Nanobody mutations against an Anaerovibrio DUF4258 protein

The target, a DUF4258 domain-containing protein from Anaerovibrio: MDIEHIKQRCRDGLIAMSLHVEKRMVDRQITRKEIVEVILQGEIIEEYPNDWPHPSCLIFGCTINGRYLHVVVAIEPLLLRLVTVYEPDPEIFPDMKHRRKE

The starting nanobody: QVQLVESGGGLVQAGGSLRLSCAASRRSDRISGMAWFRQAPGKEREFVAKIDFGDSSTTYGDSVKGRFTISRDKGKNTVYLQMDSLKPEDTAVYYCAARKKPNDSDDYKDFDYWGQGTQVTVSS

Predicted complex (target, then binder):
Amino acid sequence: MDIEHIKQRCRDGLIAMSLHVEKRMVDRQITRKEIVEVILQGEIIEEYPNDWPHPSCLIFGCTINGRYLHVVVAIEPLLLRLVTVYEPDPEIFPDMKHRRKE
Amino acid sequence: QVQLVESGGGLVQAGGSLRLSCAASRRSDRISGMAWFRQAPGKEREFVAKIDFGDSSTTYGDSVKGRFTISRDKGKNTVYLQMDSLKPEDTAVYYCAARKKPNDSDDYKDFDYWGQGTQVTVSS
Repeated sequence: MDIEHIKQRCRDGLIAMSLHVEKRMVDRQITRKEIVEVILQGEIIEEYPNDWPHPSCLIFGCTINGRYLHVVVAIEPLLLRLVTVYEPDPEIFPDMKHRRKE
Repeated sequence: QVQLVESGGGLVQAGGSLRLSCAASRRSDRISGMAWFRQAPGKEREFVAKIDFGDSSTTYGDSVKGRFTISRDKGKNTVYLQMDSLKPEDTAVYYCAARKKPNDSDDYKDFDYWGQGTQVTVSS
């Protein structure tokens, strides 16, 4: 997957969010602005190329105010679909990027 | 490939409690979350609870909220379902499930790995 193509769709405002995902954003106190900031400054840290119906990836980045987020997007033909967003748990991601090995 | 092994099922009186556990057999596989589903005869699998490994958040089905608690051993691919205030309507085969990608979905079709199931029977 090409992070620059993902960032371009984000700049073009081509991000779809379901009502279910928007409700989870409210519960997690994460705004659309923060998601955009993270995508535009972020990097792909996991890829799911065989996801059906569309491939997806996990993007790691930091908001302007220093908040670390994980954003999962599916790459649809015309837009990005927000799958989930959360603040990574340091017990699971000690460096915010890589899963702890057991 | 991940193998999931459930345990802790059995027969219990209404109002009682059971604790289910599920362990993933392979340490190196990426798992982003685990869940419990249940299936009564003649019904589709019903979502019970999930825990997302990215942020440790939990989600519950409406019929079990306040009575069931999902938890995880810190840093392990083992989850538990504490079932309190059990009702005859909770009688089902309980399945452990896991997924690779972080996802907010409760749909059983979005889970990649499944256990064999454990029977829970709640008598009146």

Numbering runs sequentially along each chain and follows no antibody scheme. All structures and binding effects here are computed predictions, and none is measured.

The target site has a basic helical face (His20, Lys23, Arg24, Arg28) beside strands bearing Tyr48, Val72, Val83, Thr84 and Tyr86, with acidic groups at Glu46, Asp51 and Asp89. The starting binder meets it mainly through CDR2 and CDR3. Each mutant is compared with its parent, the best design so far.

1. With Arg27→Glu/Phe53→Leu/Gly54→Leu, the binder's predicted grip loosens. In the parent, Arg27 has no steady partner, Phe53 grazes target Ile92 and Phe93, and Gly54 forms a backbone hydrogen bond with target Asp89. Leucine may disturb a turn that glycine permits, but the mutant cannot be placed reliably. The parent stays.

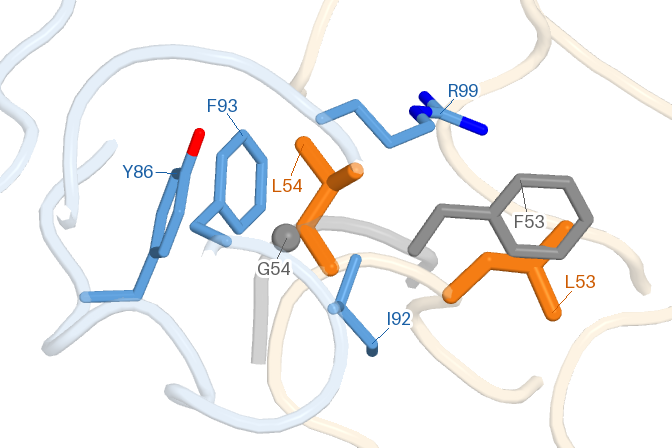
Gly54→Leu/Phe53→Leu is shown with old side chains gray, new ones orange, and target Tyr86, Ile92, Phe93 and Arg99 blue. The close-ups each come from a single predicted structure, whose polar contacts are dashed; the text counts only contacts that most of the models share.

2. Ser56→Asp/Pro102→Leu renders the binder far less sticky in the model, with no dependable pose. Binder Ser56 hydrogen-bonds to target Asp89, which an aspartate could repel. Pro102 rests against target Tyr48, Val72 and Tyr86, where leucine may fit less well than the compact ring. Neither mutation is kept.

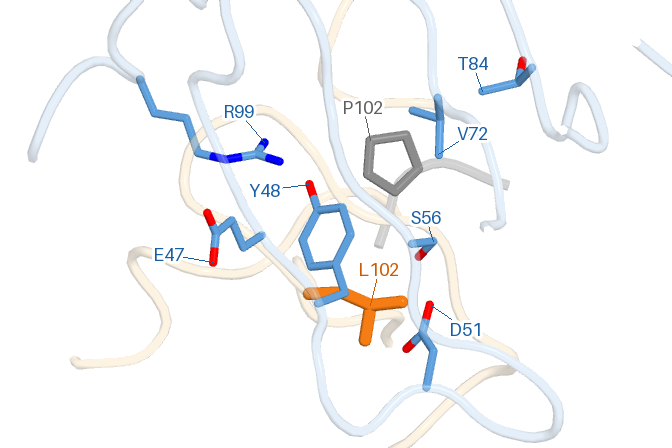
Pro102→Leu is laid onto the parent's pose, near target Tyr48, Asp51 and Val72.

3. Ser57→Gly/Pro102→Arg has essentially no effect on predicted binding. Position 57 loses a faint contact with target Arg28, and Arg102 gives up proline's packing to merely brush target Asp51. The binder adopts a different pose, so this does not show that arginine fits where proline sits. The parent is retained.

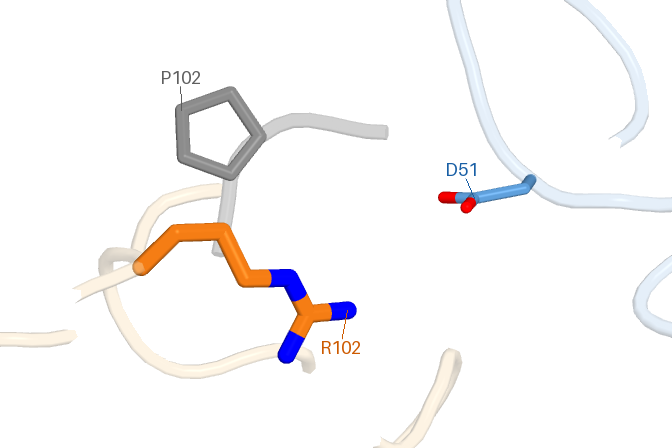
Pro102→Arg appears beside target Asp51, with the parent laid onto the mutant's pose.

4. The binder is altered by Asp29→Glu/Thr58→Ile/Thr59→Glu, and its predicted grip tightens greatly. Where Thr59 only grazes target Arg24, Glu59 forms a salt bridge with it and a hydrogen bond to target His20. Ile58 makes only slight contact and position 29 no steady one, so glutamate's reach toward the basic helix is the likeliest cause, though not isolated. Binder Asp104 also gains a backbone hydrogen bond with target Val83, while Pro102 leaves target Tyr48. This mutant becomes the parent.

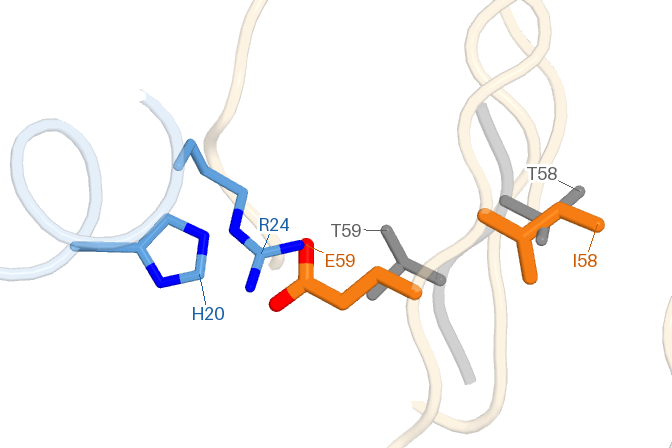
Thr59→Glu/Thr58→Ile is shown with target His20 and Arg24.

5. Gly54→Ser/Asp104→Gly/Ser105→Ala is predicted to make the binder much less sticky, and its placement becomes uncertain. The parent's Asp104 pairs with target Arg28, lies against Arg24, and hydrogen-bonds to His20, Val83 and Thr84. Removing that side chain probably matters more than changing Ser105, which only skims target His20, although losing Gly54 may contribute. The parent stands.

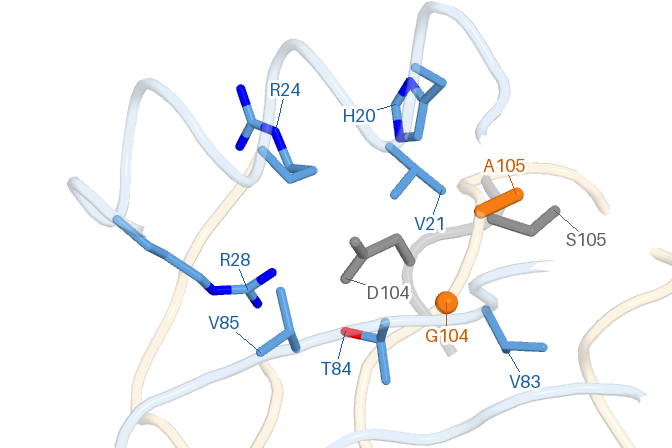
Asp104→Gly/Ser105→Ala is laid onto the parent's pose, near target His20, Arg24, Arg28 and Thr84.

6. Ser56→Gly/Lys101→Glu/Asn103→Tyr is strongly unfavorable for computed binding and is dropped. In the parent, Lys101 lies against target Tyr48, pairs with Asp51 and hydrogen-bonds to the target's Ser56. Glutamate would bring like charges together there. Binder Ser56 and Asn103 also have partners to lose, target Asp89 and Val83, and no reliable pose emerges to separate these effects.

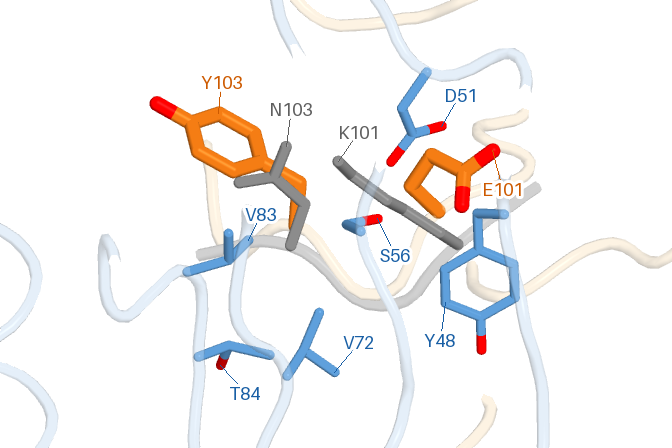
Lys101→Glu/Asn103→Tyr is shown with target Tyr48, Asp51 and Val83.

7. With Ile58→Thr/Asn103→Asp, the modelled grip tightens. The restored Thr58 makes a backbone hydrogen bond to target Arg24, which isoleucine only grazes, and Asp103 keeps asparagine's packing against target Val83. Binder Lys74 gains a salt bridge with target Asp89. Either mutation could be responsible, but Ile58 looks unnecessary for the earlier gain. Both are carried forward.

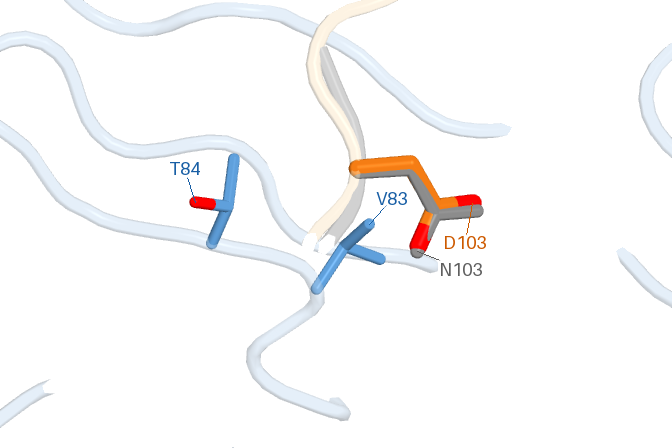
Asn103→Asp is shown beside target Val83 and Thr84.

8. Phe53→Leu/Lys101→Leu/Asp106→Pro leaves the binder far less sticky by prediction. Leu101 cannot replace lysine's salt bridge to target Asp51 and only brushes target Trp52. Leu53 stays marginal, and Pro106 loses a light touch on target His20. The pose shifts, with binder Arg30 trading target Glu46 for Asp51. The parent stays.

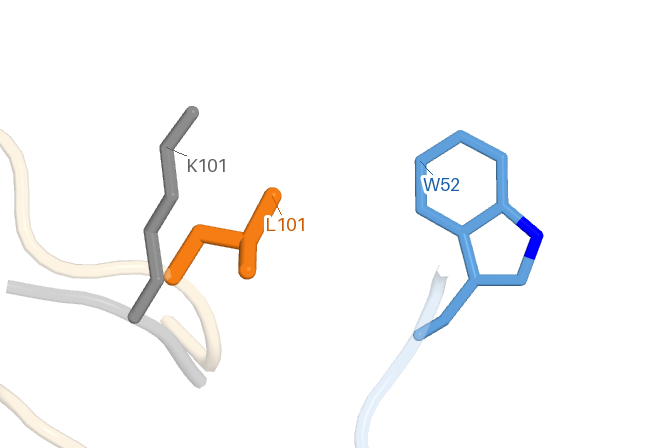
Lys101→Leu appears near target Trp52, with the parent laid onto the mutant's pose.

9. Thr58→Trp/Lys101→Leu is predicted to be highly unfavorable. Leu101 still touches target Asp51 but offers it no charge, suggesting that nonpolar bulk is a poor substitute for lysine. Trp58 loses the backbone bond to target Arg24. Binder Ser57 and Glu59 also lose hydrogen bonds to that helix, although Asp104 gains a salt bridge with target Arg24. Neither mutation is kept.

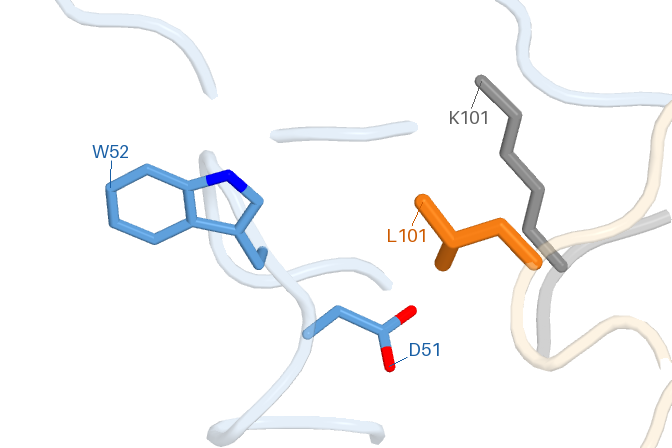
Lys101→Leu appears near target Asp51 and Trp52, with the parent laid onto the mutant's pose.

10. The binder is altered by Asp52→Tyr/Pro102→Arg, and its expected grip loosens sharply, leaving no trustworthy pose. The parent's Asp52 bridges target Arg24 and Arg28, while Pro102 sits against target Val72 and Tyr86. Since mutant 3 tolerates Arg102, suspicion falls on the lost carboxylate, though that mutant has a different parent and pose. The parent is unchanged.

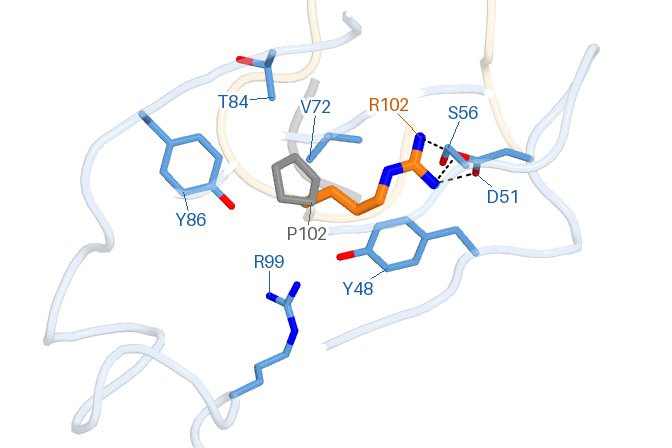
Pro102→Arg is shown among target Tyr48, Asp51, Val72 and Tyr86.

11. Arg30→Lys/Ser32→Gly/Lys101→Glu makes the modelled binder much less sticky, with no settled placement. Lys30 conserves the charge that pairs with target Glu46, and the parent's Ser32 scarcely reaches target Arg99. Reversing the charge opposite target Asp51 is therefore the most plausible cause, as in mutant 6. The mutant is set aside.

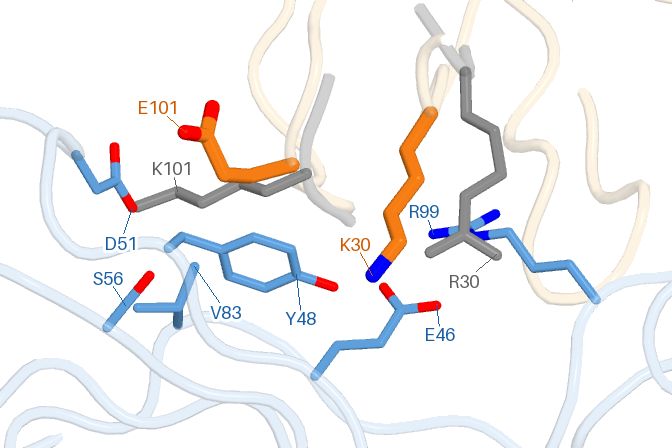
Lys101→Glu/Arg30→Lys is shown with target Glu46, Tyr48, Asp51 and Arg99.

12. Asp52→Leu/Pro102→Val/Asp106→Phe is very unfavorable for predicted binding. Leucine cannot keep Asp52's salt bridges to target Arg24 and Arg28, and valine removes the ring lying against target Val72 and Tyr86. Without a credible pose, the effect of replacing Asp106, near target His20, is unclear. The parent stands.

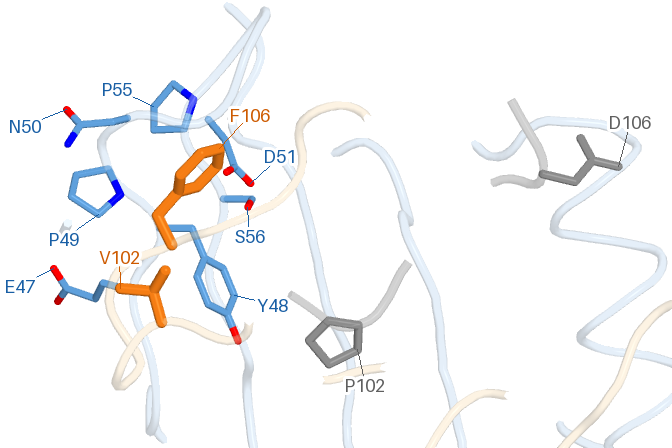
Asp106→Phe/Pro102→Val is laid onto the parent's pose, near target Tyr48, Pro49 and Asp51.

13. With Lys101→Leu/Pro102→Asp/Asp106→Ser, the computed grip loosens greatly and the pose is unresolved. The salt bridge to target Asp51 is again removed, and Asp102 would press a charge against target Val72 and Tyr86, probably at a cost in lost hydration. Position 106 has little contact to lose. None is carried forward.

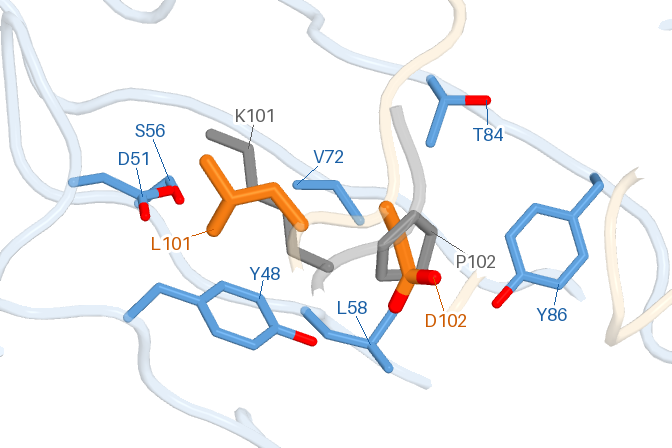
Pro102→Asp/Lys101→Leu is laid onto the parent's pose, near target Asp51, Val72 and Tyr86.

14. Asp55→Lys/Asp103→Ile is expected to render the binder far less sticky. The parent's Asp55 pairs with target Arg28 and leans on Tyr86, so lysine probably turns attraction into repulsion. Isoleucine might preserve Asp103's packing on target Val83, but no reliable pose is available to tell. The parent stays.

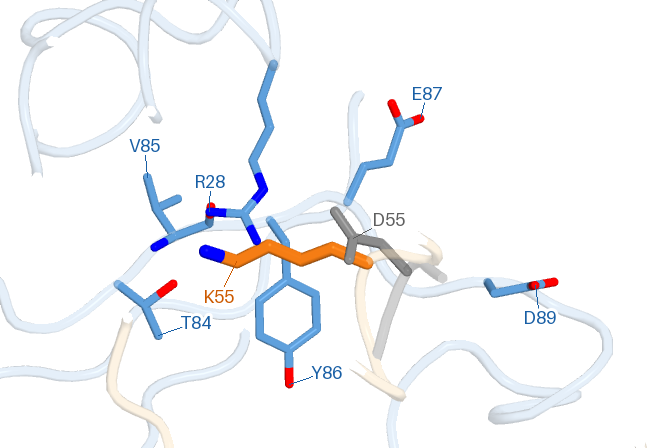
Asp55→Lys is laid onto the parent's pose, near target Arg28, Tyr86 and Asp89.

15. Phe53→Ile/Arg99→Leu/Asp106→Ile is favorable for predicted binding. Ile106 packs against target His20, which aspartate only skims, and binder Glu59 gains a salt bridge with target Lys23. Binder Lys50 no longer sits near the like charge of target Arg24, though Thr58 loses its bond to that arginine. Ile53 remains peripheral, and binder position 99 has no steady contact before or after. The new packing plausibly helps, but no mutation is isolated. All three are kept.

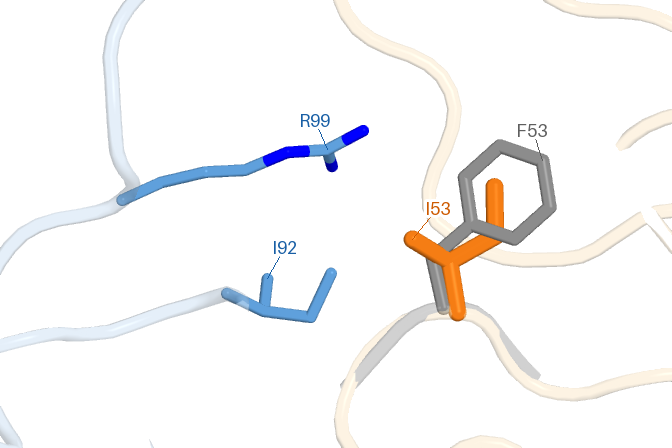
Phe53→Ile is shown beside target Ile92 and Arg99.

16. The binder is altered by Ile53→Arg/Asp103→Met/Asp104→Trp, and its predicted grip loosens severely. Trp104 packs broadly against target Val21, Arg24, Arg28, Thr84 and Val85, yet loses the Arg28 salt bridge and the backbone bonds to His20 and Val83. Binder Glu59 also lets go of target His20 and Lys23. Met103 still meets target Val83 and Arg53 stays marginal, so the added packing apparently cannot repay the lost polar contacts. The parent is retained.

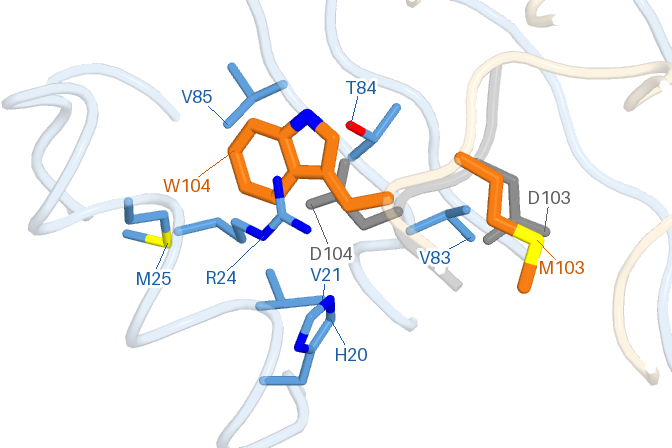
Asp104→Trp/Asp103→Met is shown with target His20, Arg24, Val83 and Thr84.

The best design is mutant 15, predicted to bind far better than the start. It carries Asp29→Glu/Phe53→Ile/Thr59→Glu/Arg99→Leu/Asn103→Asp/Asp106→Ile.

Its sequence: QVQLVESGGGLVQAGGSLRLSCAASRRSERISGMAWFRQAPGKEREFVAKIDIGDSSTEYGDSVKGRFTISRDKGKNTVYLQMDSLKPEDTAVYYCAALKKPDDSIDYKDFDYWGQGTQVTVSS

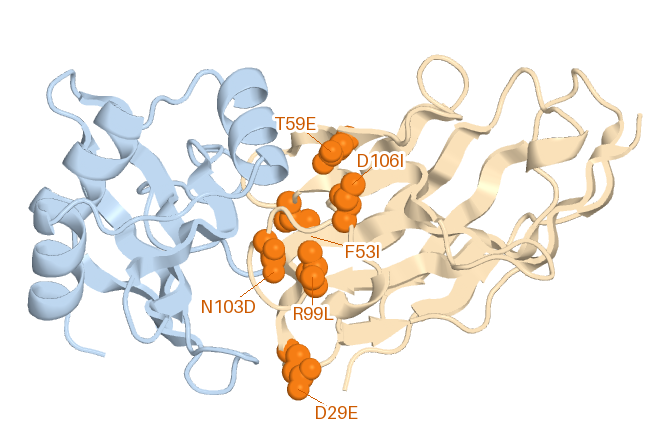
The final complex shows the target pale blue and the binder pale orange, with side chains that differ from the start as orange spheres.

The predictions favor a binder that faces the target's basic helix with carboxylates: Asp52 toward Arg24 and Arg28, Asp55 and Asp104 toward Arg28, and Glu59 toward His20, Lys23 and Arg24. The target's acidic Asp51, Glu46 and Asp89 are met by binder Lys101, Arg30 and Lys74, with the evidence strongest for Lys101. Modest packing completes the interface, from Pro102 on target Val72 and Tyr86, Asp103 on target Val83, and Ile106 on target His20. Gly54 appears worth keeping for its backbone bond to target Asp89.

The predictions disfavor removing the acids at binder positions 52, 55 and 104, neutralizing or reversing Lys101, and trading polar contacts for bulk. Replacing Pro102 is tolerated only once, in a different pose. Because every mutant combines mutations, these position-by-position preferences remain inferences.